# Designing a minibinder against FlhE

A tryptophan sits on one strand of FlhE, a flagellar protein from an unclassified member of the Alcaligenaceae. Around it lie a tyrosine, several small polar residues and loops bearing lysine and arginine. An 87-residue helical minibinder is mutated against this surface, and each trial is compared with the best sequence so far, called the working design. All structures and changes in binding come from computation, not from experiment.

Target sequence: MASRQPSLHRTCLALATTMLLAGAGQASAQTGKHAWTFANVSSGLHSVDHAVTVTYQPVKKLPRGALITQVYATRDYTGQADVQTSLCWGGTQHCVDIIGRSISTRAFNGKNAAQPLYLVHRLRARRDSPSPLHVKGNVTVWYATPPQPQDTPQR

Starting binder: DEDDEGLSPEEREARRIRREIIRELRRRFESPEEAESIDAMDQQLRSMSVSPESLRRFLRTVRKEGVDFDSVQEAFFRLARSFNAQQ

Here is the predicted structure of the unmutated complex.
């Protein structure tokens, strides 16, 4: 008896809520995964145990509350030198080593994506390498913004 | 193609597959946010030396009927992790 239409009233409210959630869903898709990329080249590495630090930072303004979801970094140089490279966030407190030519890591997840990252290169053995040695680097930071409708509540 | 002269057949095949992946992604995902993410994927893939086999696996995911962009991104990060583990 009252079976159909009371459910329809709640269904209508649910449909309106669903439509609003669909709009919020579109906003949530806009706050999905984003990235910035930066390429740089080190100053010269001159001698064994000499280290240089290279800064990588976004060139665009990131939304408030942007948090890292993955970082990818590469390093490349000519010759047979043995270079140790560390990838660091926010200074030298939070570093991971790059063992091969690249790393894909979640070690900085949850950190502020707008802060710079650093590659720290330390020459371990020169071998038959150029002098000075320059290390090319590329850093891609993947990040998410809060899914909330208001980005300003993020302080 | 200008850089093909120094590439092995495997490297040339990987480049071809990468280009197809990006073309398919751009065709299927057109929002500004998706386009930005696809550009970042393209840039990252260009800096990687991923095998043709791994790229074909990713392309298969990109071509799945009804695949959403979040699933594509998850597959991409899986590829990146697998590549890193093999170095």
């Amino acid at each position: 008896m009252a079976s159909r239409q009371p459910s329809l009233h709640r269904t209508c409210l649910a449909l309106a809520t669903t439509m609003l959630l669909a709009g919020a869903g579109q906003a949530s898709a806009q706050t999905g995964k984003h990235a910035w990329t930066f390429a740089n080249v080190s100053s010269g590495l001159h001698s064994v145990d000499h280290a240089v630090t290279v800064t990588y930072q976004p060139v665009k303004k990131l939304p408030r509350g942007a948090l890292i979801t993955q970082v990818y970094a590469t390093r490349d140089y000519t010759g047979q030198a043995d270079v140790q490279t560390s990838l660091c966030w926010g200074g030298t407190q939070h570093c991971v080593d790059i063992i091969g030519r690249s790393i894909s890591t979640r070690a900085f997840n949850g950190k502020n994506a707008a802060q710079p990252l650093y590659l720290v290169h330390r020459l371990r053995a020169r071998r038959d390498s150029p002098s000075p040695l320059h290390v090319k680097g590329n850093v891609t930071v993947w990040y998410a913004t809060p899914p909330q409708p208001q980005d300003t509540p993020q302080r | 193609d200008e850089d093909d002269e120094g590439l092995s057949p495997e490297e040339r095949e990987a480049r071809r597959i990468r280009r197809e992946i990006i073309r398919e992604l751009r065709r299927r995902f057109e929002s500004p946010e998706e386009a930005e993410s696809i550009d970042a994927m393209d840039q990252q893939l260009r800096s990687m030396s991923v095998s043709p086999e791994s790229l074909r696996r990713f392309l298969r995911t990109v071509r799945k009927e009804g695949v959403d962009f979040d699933s594509v991104q998850e597959a991409f990060f899986r590829l990146a992790r697998s590549f890193n583990a093999q170095q």

The starting binder has no reliably modelled position on the target. Mutations always refer to the binder.

## Trial 1. F77T

F77T, in helix 4, is predicted to impair binding. A large aromatic side chain gives way to a small polar one. Neither version docks reliably, so no particular contact can account for the decline, and the starting sequence remains the working design.

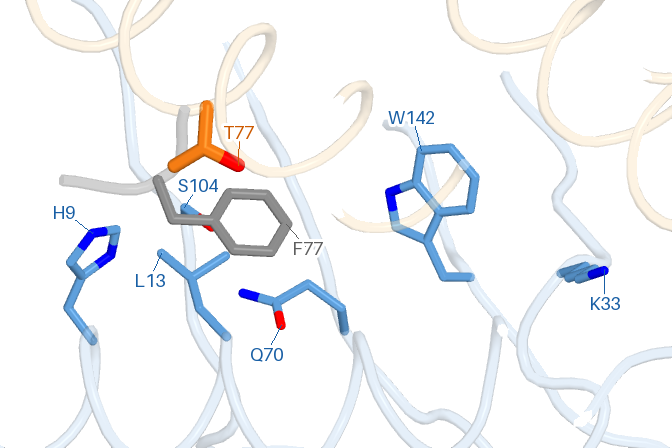
F77T near target K33, Q70 and W142, with the old side chain in gray, the new one in orange and target residues in blue. Only one of the repeated predictions is pictured each time, with dashes for its possible hydrogen bonds; a bond that most other predictions lack is treated as absent in the text.

## Trial 2. F83Y

F83Y, also in helix 4, is predicted to be tolerated, with little change either way. The ring gains a hydroxyl that could form hydrogen bonds, but the binder's placement stays uncertain. The mutation is not kept.

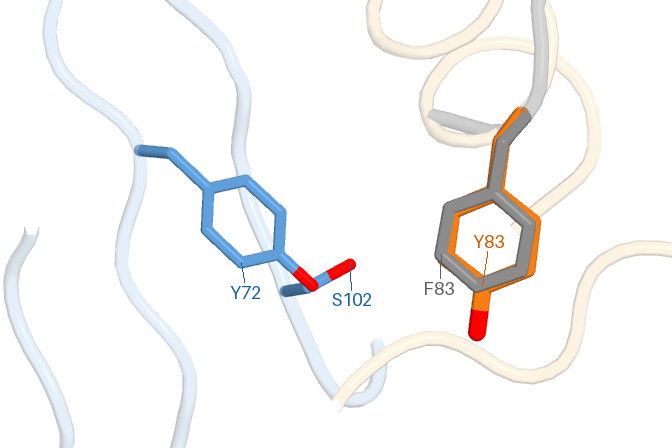
F83Y with target Y72 and S102.

## Trial 3. F77Y and A80L

Together, F77Y and A80L are inferior by the score. Both enlarge side chains about a turn apart on helix 4. With no dependable model of the complex, the cause is unclear and could lie with either. Both are discarded.

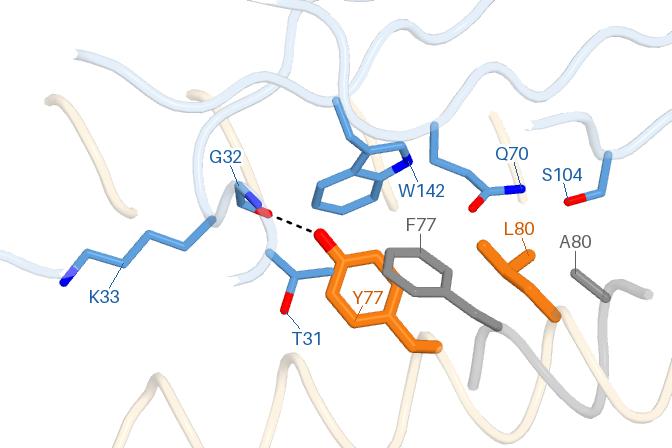
F77Y and A80L with target residues including K33, Q70 and W142.

## Trial 4. M41Y

With M41Y in helix 2, the binder is less likely to bind, by the model. A flexible side chain becomes a rigid ring, but there is still no settled interface against which to judge its fit. M41 stays.

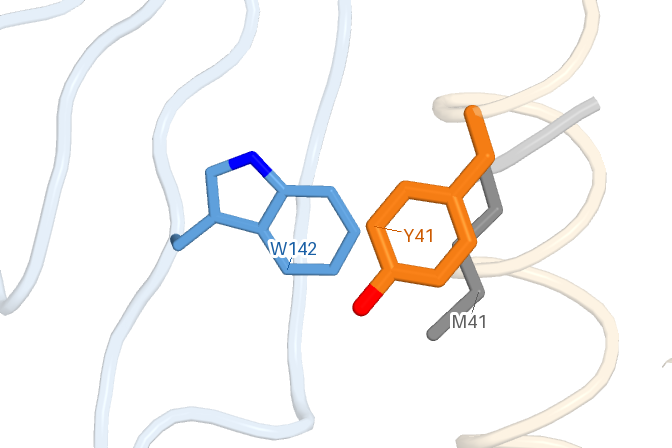
M41Y beside target W142.

## Trial 5. F83Y and Q87H

Pairing F83Y with Q87H, at the binder's C-terminus, leaves predicted binding about the same. These polar rings do not give the binder a definite place on the target, and neither is carried forward.

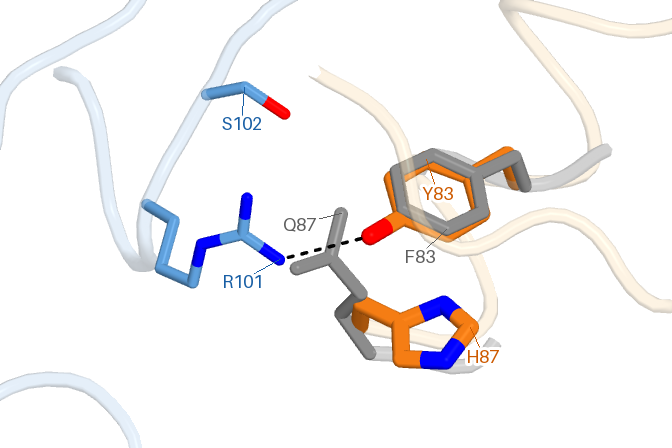
F83Y and Q87H near target R101 and S102, with the old binder superimposed on the new pose.

## Trial 6. Q73L

Q73L, in helix 4, is predicted to improve binding greatly. The complex now has a well-defined arrangement, in which L73 rests against target K33 and W142. Leucine can cover both the tryptophan ring and the hydrocarbon stem of the lysine without burying a polar amide, as glutamine would. This probably supplies a hydrophobic anchor. The variant becomes the working design.

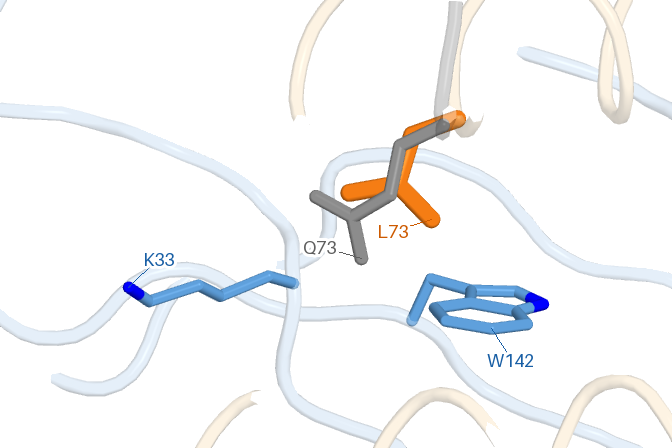
Q73L with target K33 and W142.

## Trial 7. M41W and Q44Y

The helix 2 mutations M41W and Q44Y are predicted to be severely damaging. In the working design, M41 only grazes target W142, while Q44 lies against target Y72 and hydrogen-bonds to W142. With the larger rings in place, the binder no longer docks reliably. Crowding is a plausible cause, although the effects of the two mutations cannot be separated. Neither is kept.

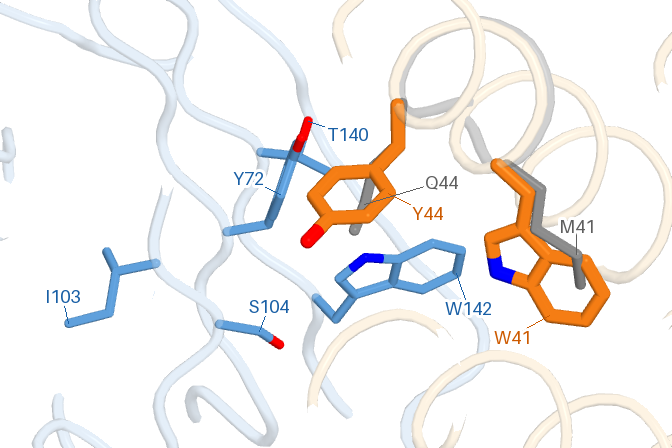
M41W and Q44Y near target Y72, T140 and W142, with the variant superimposed on the earlier design's pose.

## Trial 8. F77V

F77V is far inferior by the score. F77 lies against target Q70 and W142, and with valine the defined binding arrangement disappears. Valine is hydrophobic, but it is shorter and less favorable in a helix. Threonine, of similar shape, also fared worse here, which suggests that the reach and flat face of phenylalanine matter. F77 is retained.

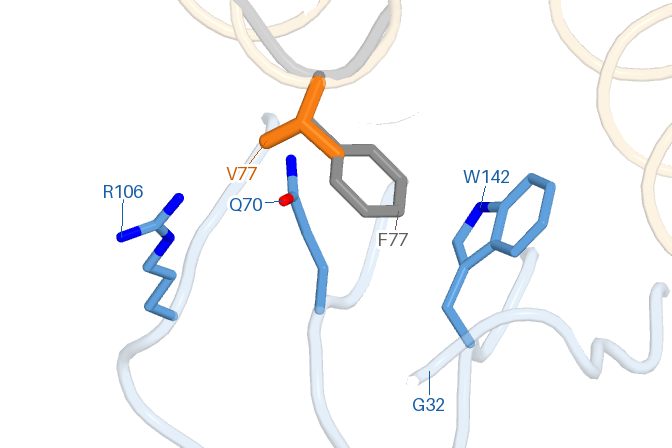
F77V near target Q70, R106 and W142, with the variant overlaid on the earlier design's pose.

## Trial 9. Q44I

Q44I is predicted to be advantageous. Isoleucine gives up the glutamine's hydrogen bond to target W142, but packs against that ring as well as target Y72 and T140. A compact nonpolar group seems to suit this aromatic patch better than an amide does.

Other contacts in helix 2 shift too and may contribute. The salt bridge with target K33 passes from binder E33 to E34, and binder E36 gains hydrogen bonds to target H34 and the backbone of target A35. Q44I joins the working design.

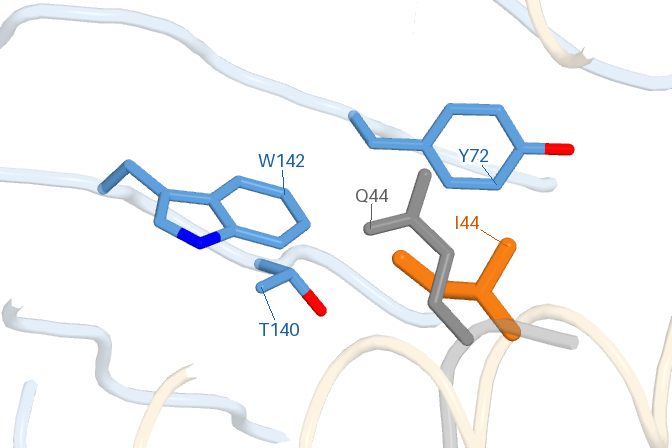
Q44I with target Y72, T140 and W142.

## Trial 10. E33K

E33K, in helix 2, makes the binder less likely to bind, by the model. Glutamate and lysine both lie against target K33 and H34, so packing does not explain the difference. Charge may: the mutation puts a positive group beside a target lysine, where a negative one would be attracted even without a direct salt bridge. E33 stays.

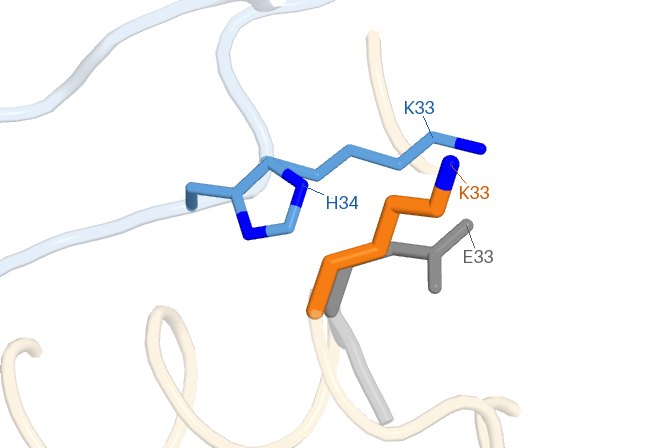
Binder mutation E33K with target K33 and H34.

## Trial 11. N84D

N84D, in helix 4, is predicted to be essentially neutral. Like asparagine, aspartate hydrogen-bonds to target S102 and sits against S102 and I103. It adds a hydrogen bond to the backbone of target S104, whose benefit may be offset by the cost of drawing a charged group out of water. The working design is unchanged.

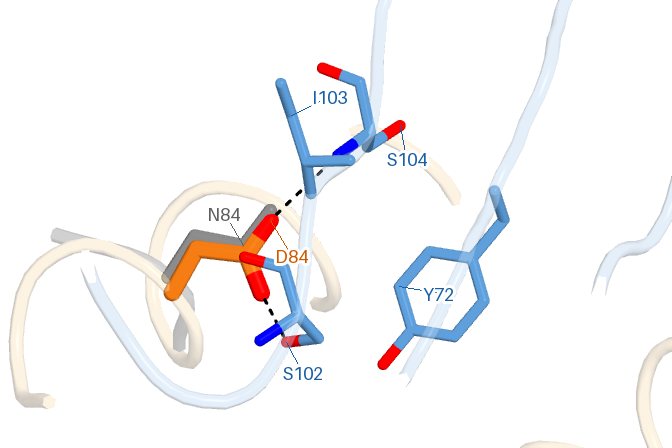
N84D with target Y72, S102, I103 and S104.

## Trial 12. F76Y

F76Y, in helix 4, is predicted to impair binding sharply. Either ring packs against target W142, although the variant loses the hydrogen bond from binder E36 to the backbone of target A35. These contacts hardly explain so large a decline. One possibility is that the added hydroxyl enters a tight, nonpolar space without finding a partner. F76 is kept.

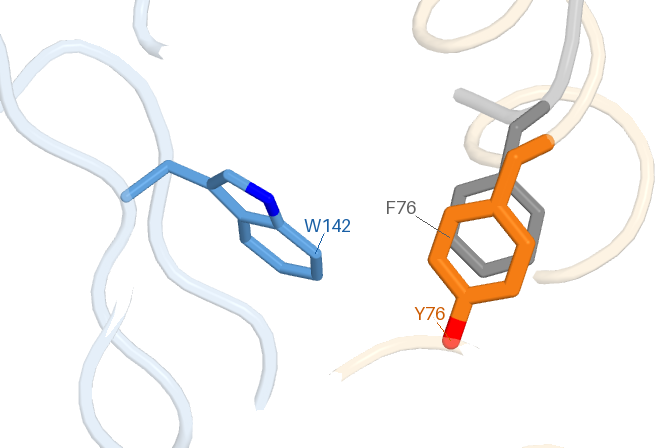
F76Y beside target W142.

## Trial 13. D70E and N84Q

D70E and N84Q, which each lengthen a helix 4 side chain by a methylene group, are together superior by the score. D70 only brushed target T31 and K33, whereas E70 lies along K33 and forms a salt bridge with it. Q84 leaves target S102, stays against I103 and hydrogen-bonds to the backbone of S104.

Elsewhere, binder E74 gains a hydrogen bond to target T31, while I44 loses touch with target T140. Binder E36 again loses its backbone hydrogen bond, so that bond appears dispensable. Longer reach may help at either mutated position, but neither can be credited alone. Both are carried forward.

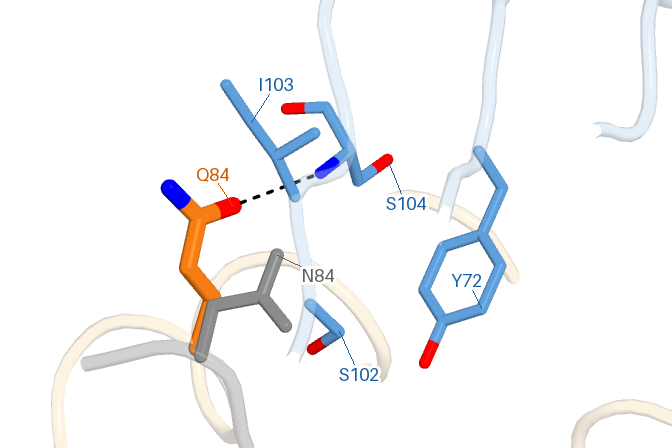
N84Q with target Y72, S102, I103 and S104.

## Trial 14. E36W

With E36W in helix 2, the binder is much less likely to bind, by the model. E36 forms a salt bridge with K60 in a target loop. Tryptophan cannot make that ion pair, and the variant has no dependable placement. Lost charge, added bulk or both could be responsible. The working design keeps E36.

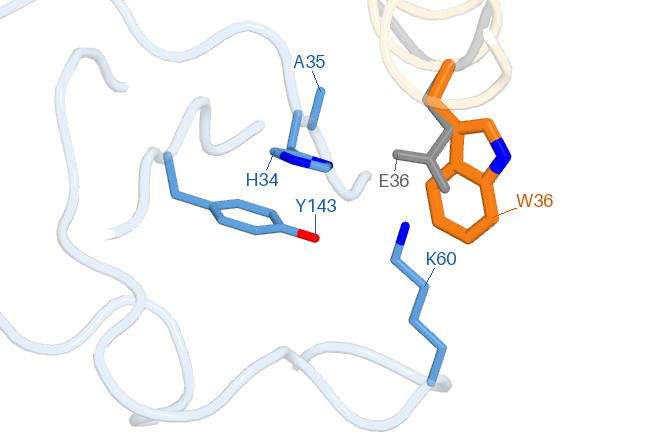
E36W near target H34, A35, K60 and Y143, with the variant overlaid on the earlier design's pose.

## Trial 15. I44D

I44D is predicted to be highly damaging. Isoleucine packs against target Y72 and W142, and with aspartate the binder ceases to dock reliably. A short, charged side chain offers these rings little nonpolar surface and is costly to bury, the likely reason it fails where neutral glutamine and isoleucine both fit. I44 remains.

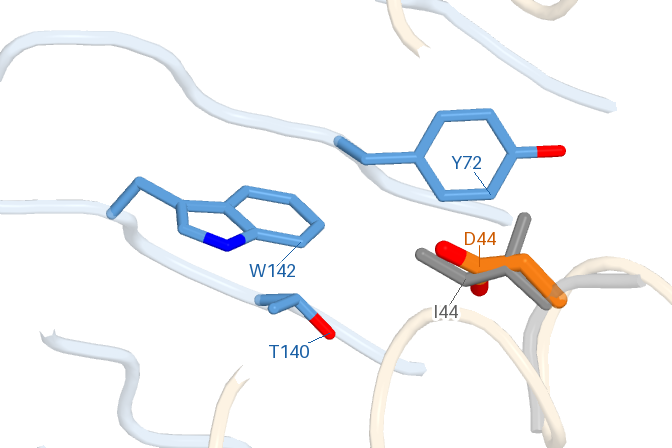
I44D near target Y72, T140 and W142, with the variant superimposed on the earlier design's pose.

## Trial 16. I44M and S47Q

The combination of I44M and S47Q in helix 2 is markedly inferior by the score. Methionine still meets target Y72 and W142. S47 had no consistent target contact, and Q47 only skims target Y72, T74 and N138. Meanwhile, binder A80 loses its packing against Y72. The longer side chains may disturb the fit around that tyrosine, but either could be responsible. Both are dropped.

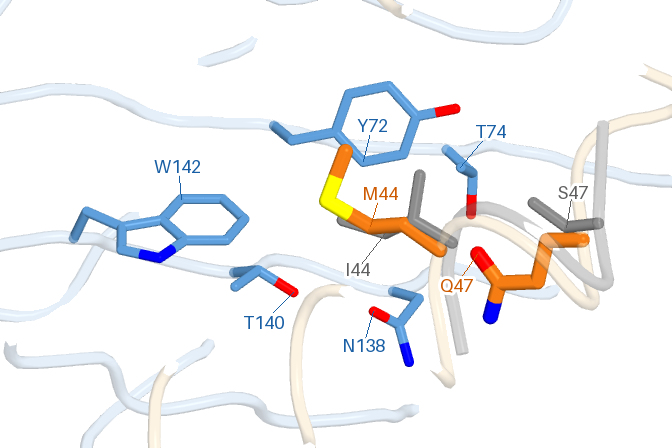
I44M and S47Q with target Y72, T74, N138, T140 and W142.

## Trial 17. A35Q and F83Y

A35Q in helix 2 and F83Y in helix 4 are together predicted to improve binding. Binder position 35 makes no lasting target contact with either side chain. Y83 lightly touches target Y72, R101 and S102, where F83 had no consistent contact, and I44 regains its packing against target T140.

These modest changes explain the gain only in part. F83Y made little difference in the starting binder, which lacked a defined interface. It may matter more now, or A35Q may act indirectly. Both mutations are kept.

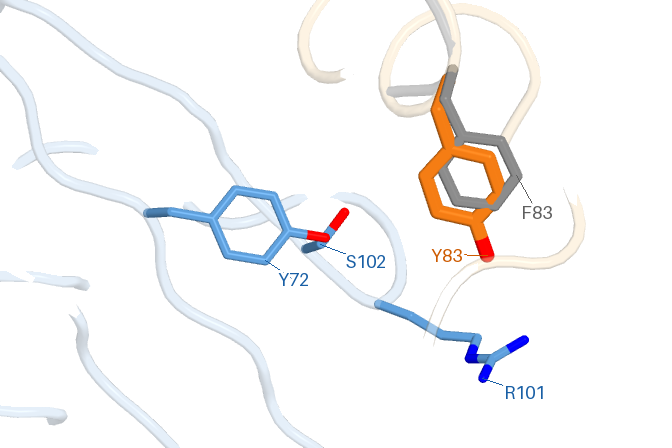
F83Y with target Y72, R101 and S102.

## The resulting design

The best design overall carries A35Q, Q44I, D70E, Q73L, F83Y and N84Q. It is predicted to bind far better than the starting sequence, through a confidently modelled interface.

Final binder: DEDDEGLSPEEREARRIRREIIRELRRRFESPEEQESIDAMDQILRSMSVSPESLRRFLRTVRKEGVDFESVLEAFFRLARSYQAQQ

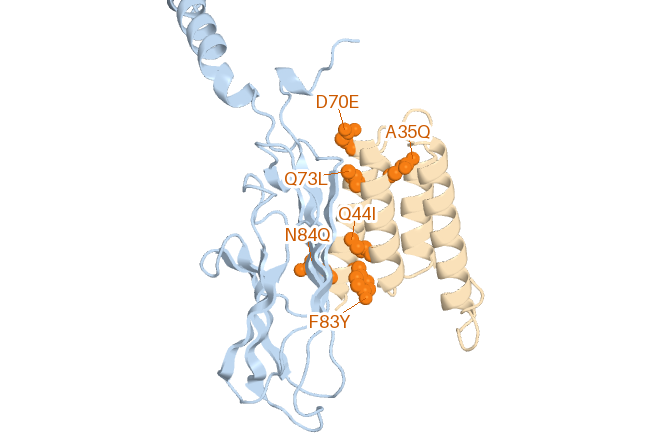
The final complex, with the target in pale blue, the binder in pale orange and side chains that differ from the start as orange spheres.

## What the target favors

The predictions favor a closely fitted hydrophobic patch over target W142 and Y72, built from helices 2 and 4. Binder A40, I44, L73, F76 and F77 meet the tryptophan, and S37 hydrogen-bonds to it. Binder I44, M48 and A80 cover the tyrosine. The clearest preferences are leucine at 73, isoleucine at 44 and phenylalanine at 76 and 77.

Around this patch, the models favor acidic side chains facing the target's basic loops. Binder E34 and E70 pair with target K33, E36 with target K60, and E74 with target R106, while binder E33 lies beside target K33. At the end of helix 4, polar Q84 reaches the backbone of target S104, although its separate contribution is unknown.

The predictions argue against shrinking F77, adding a hydroxyl to F76, placing a negative charge at 44, reversing the charge at 33 or replacing E36 with a bulky ring. Enlarging 41 and 44 together, or lengthening 44 and 47 together, is also disfavored. Nonpolar side chains appear to help where their shape matches the target's rings, with complementary charges kept around the rim.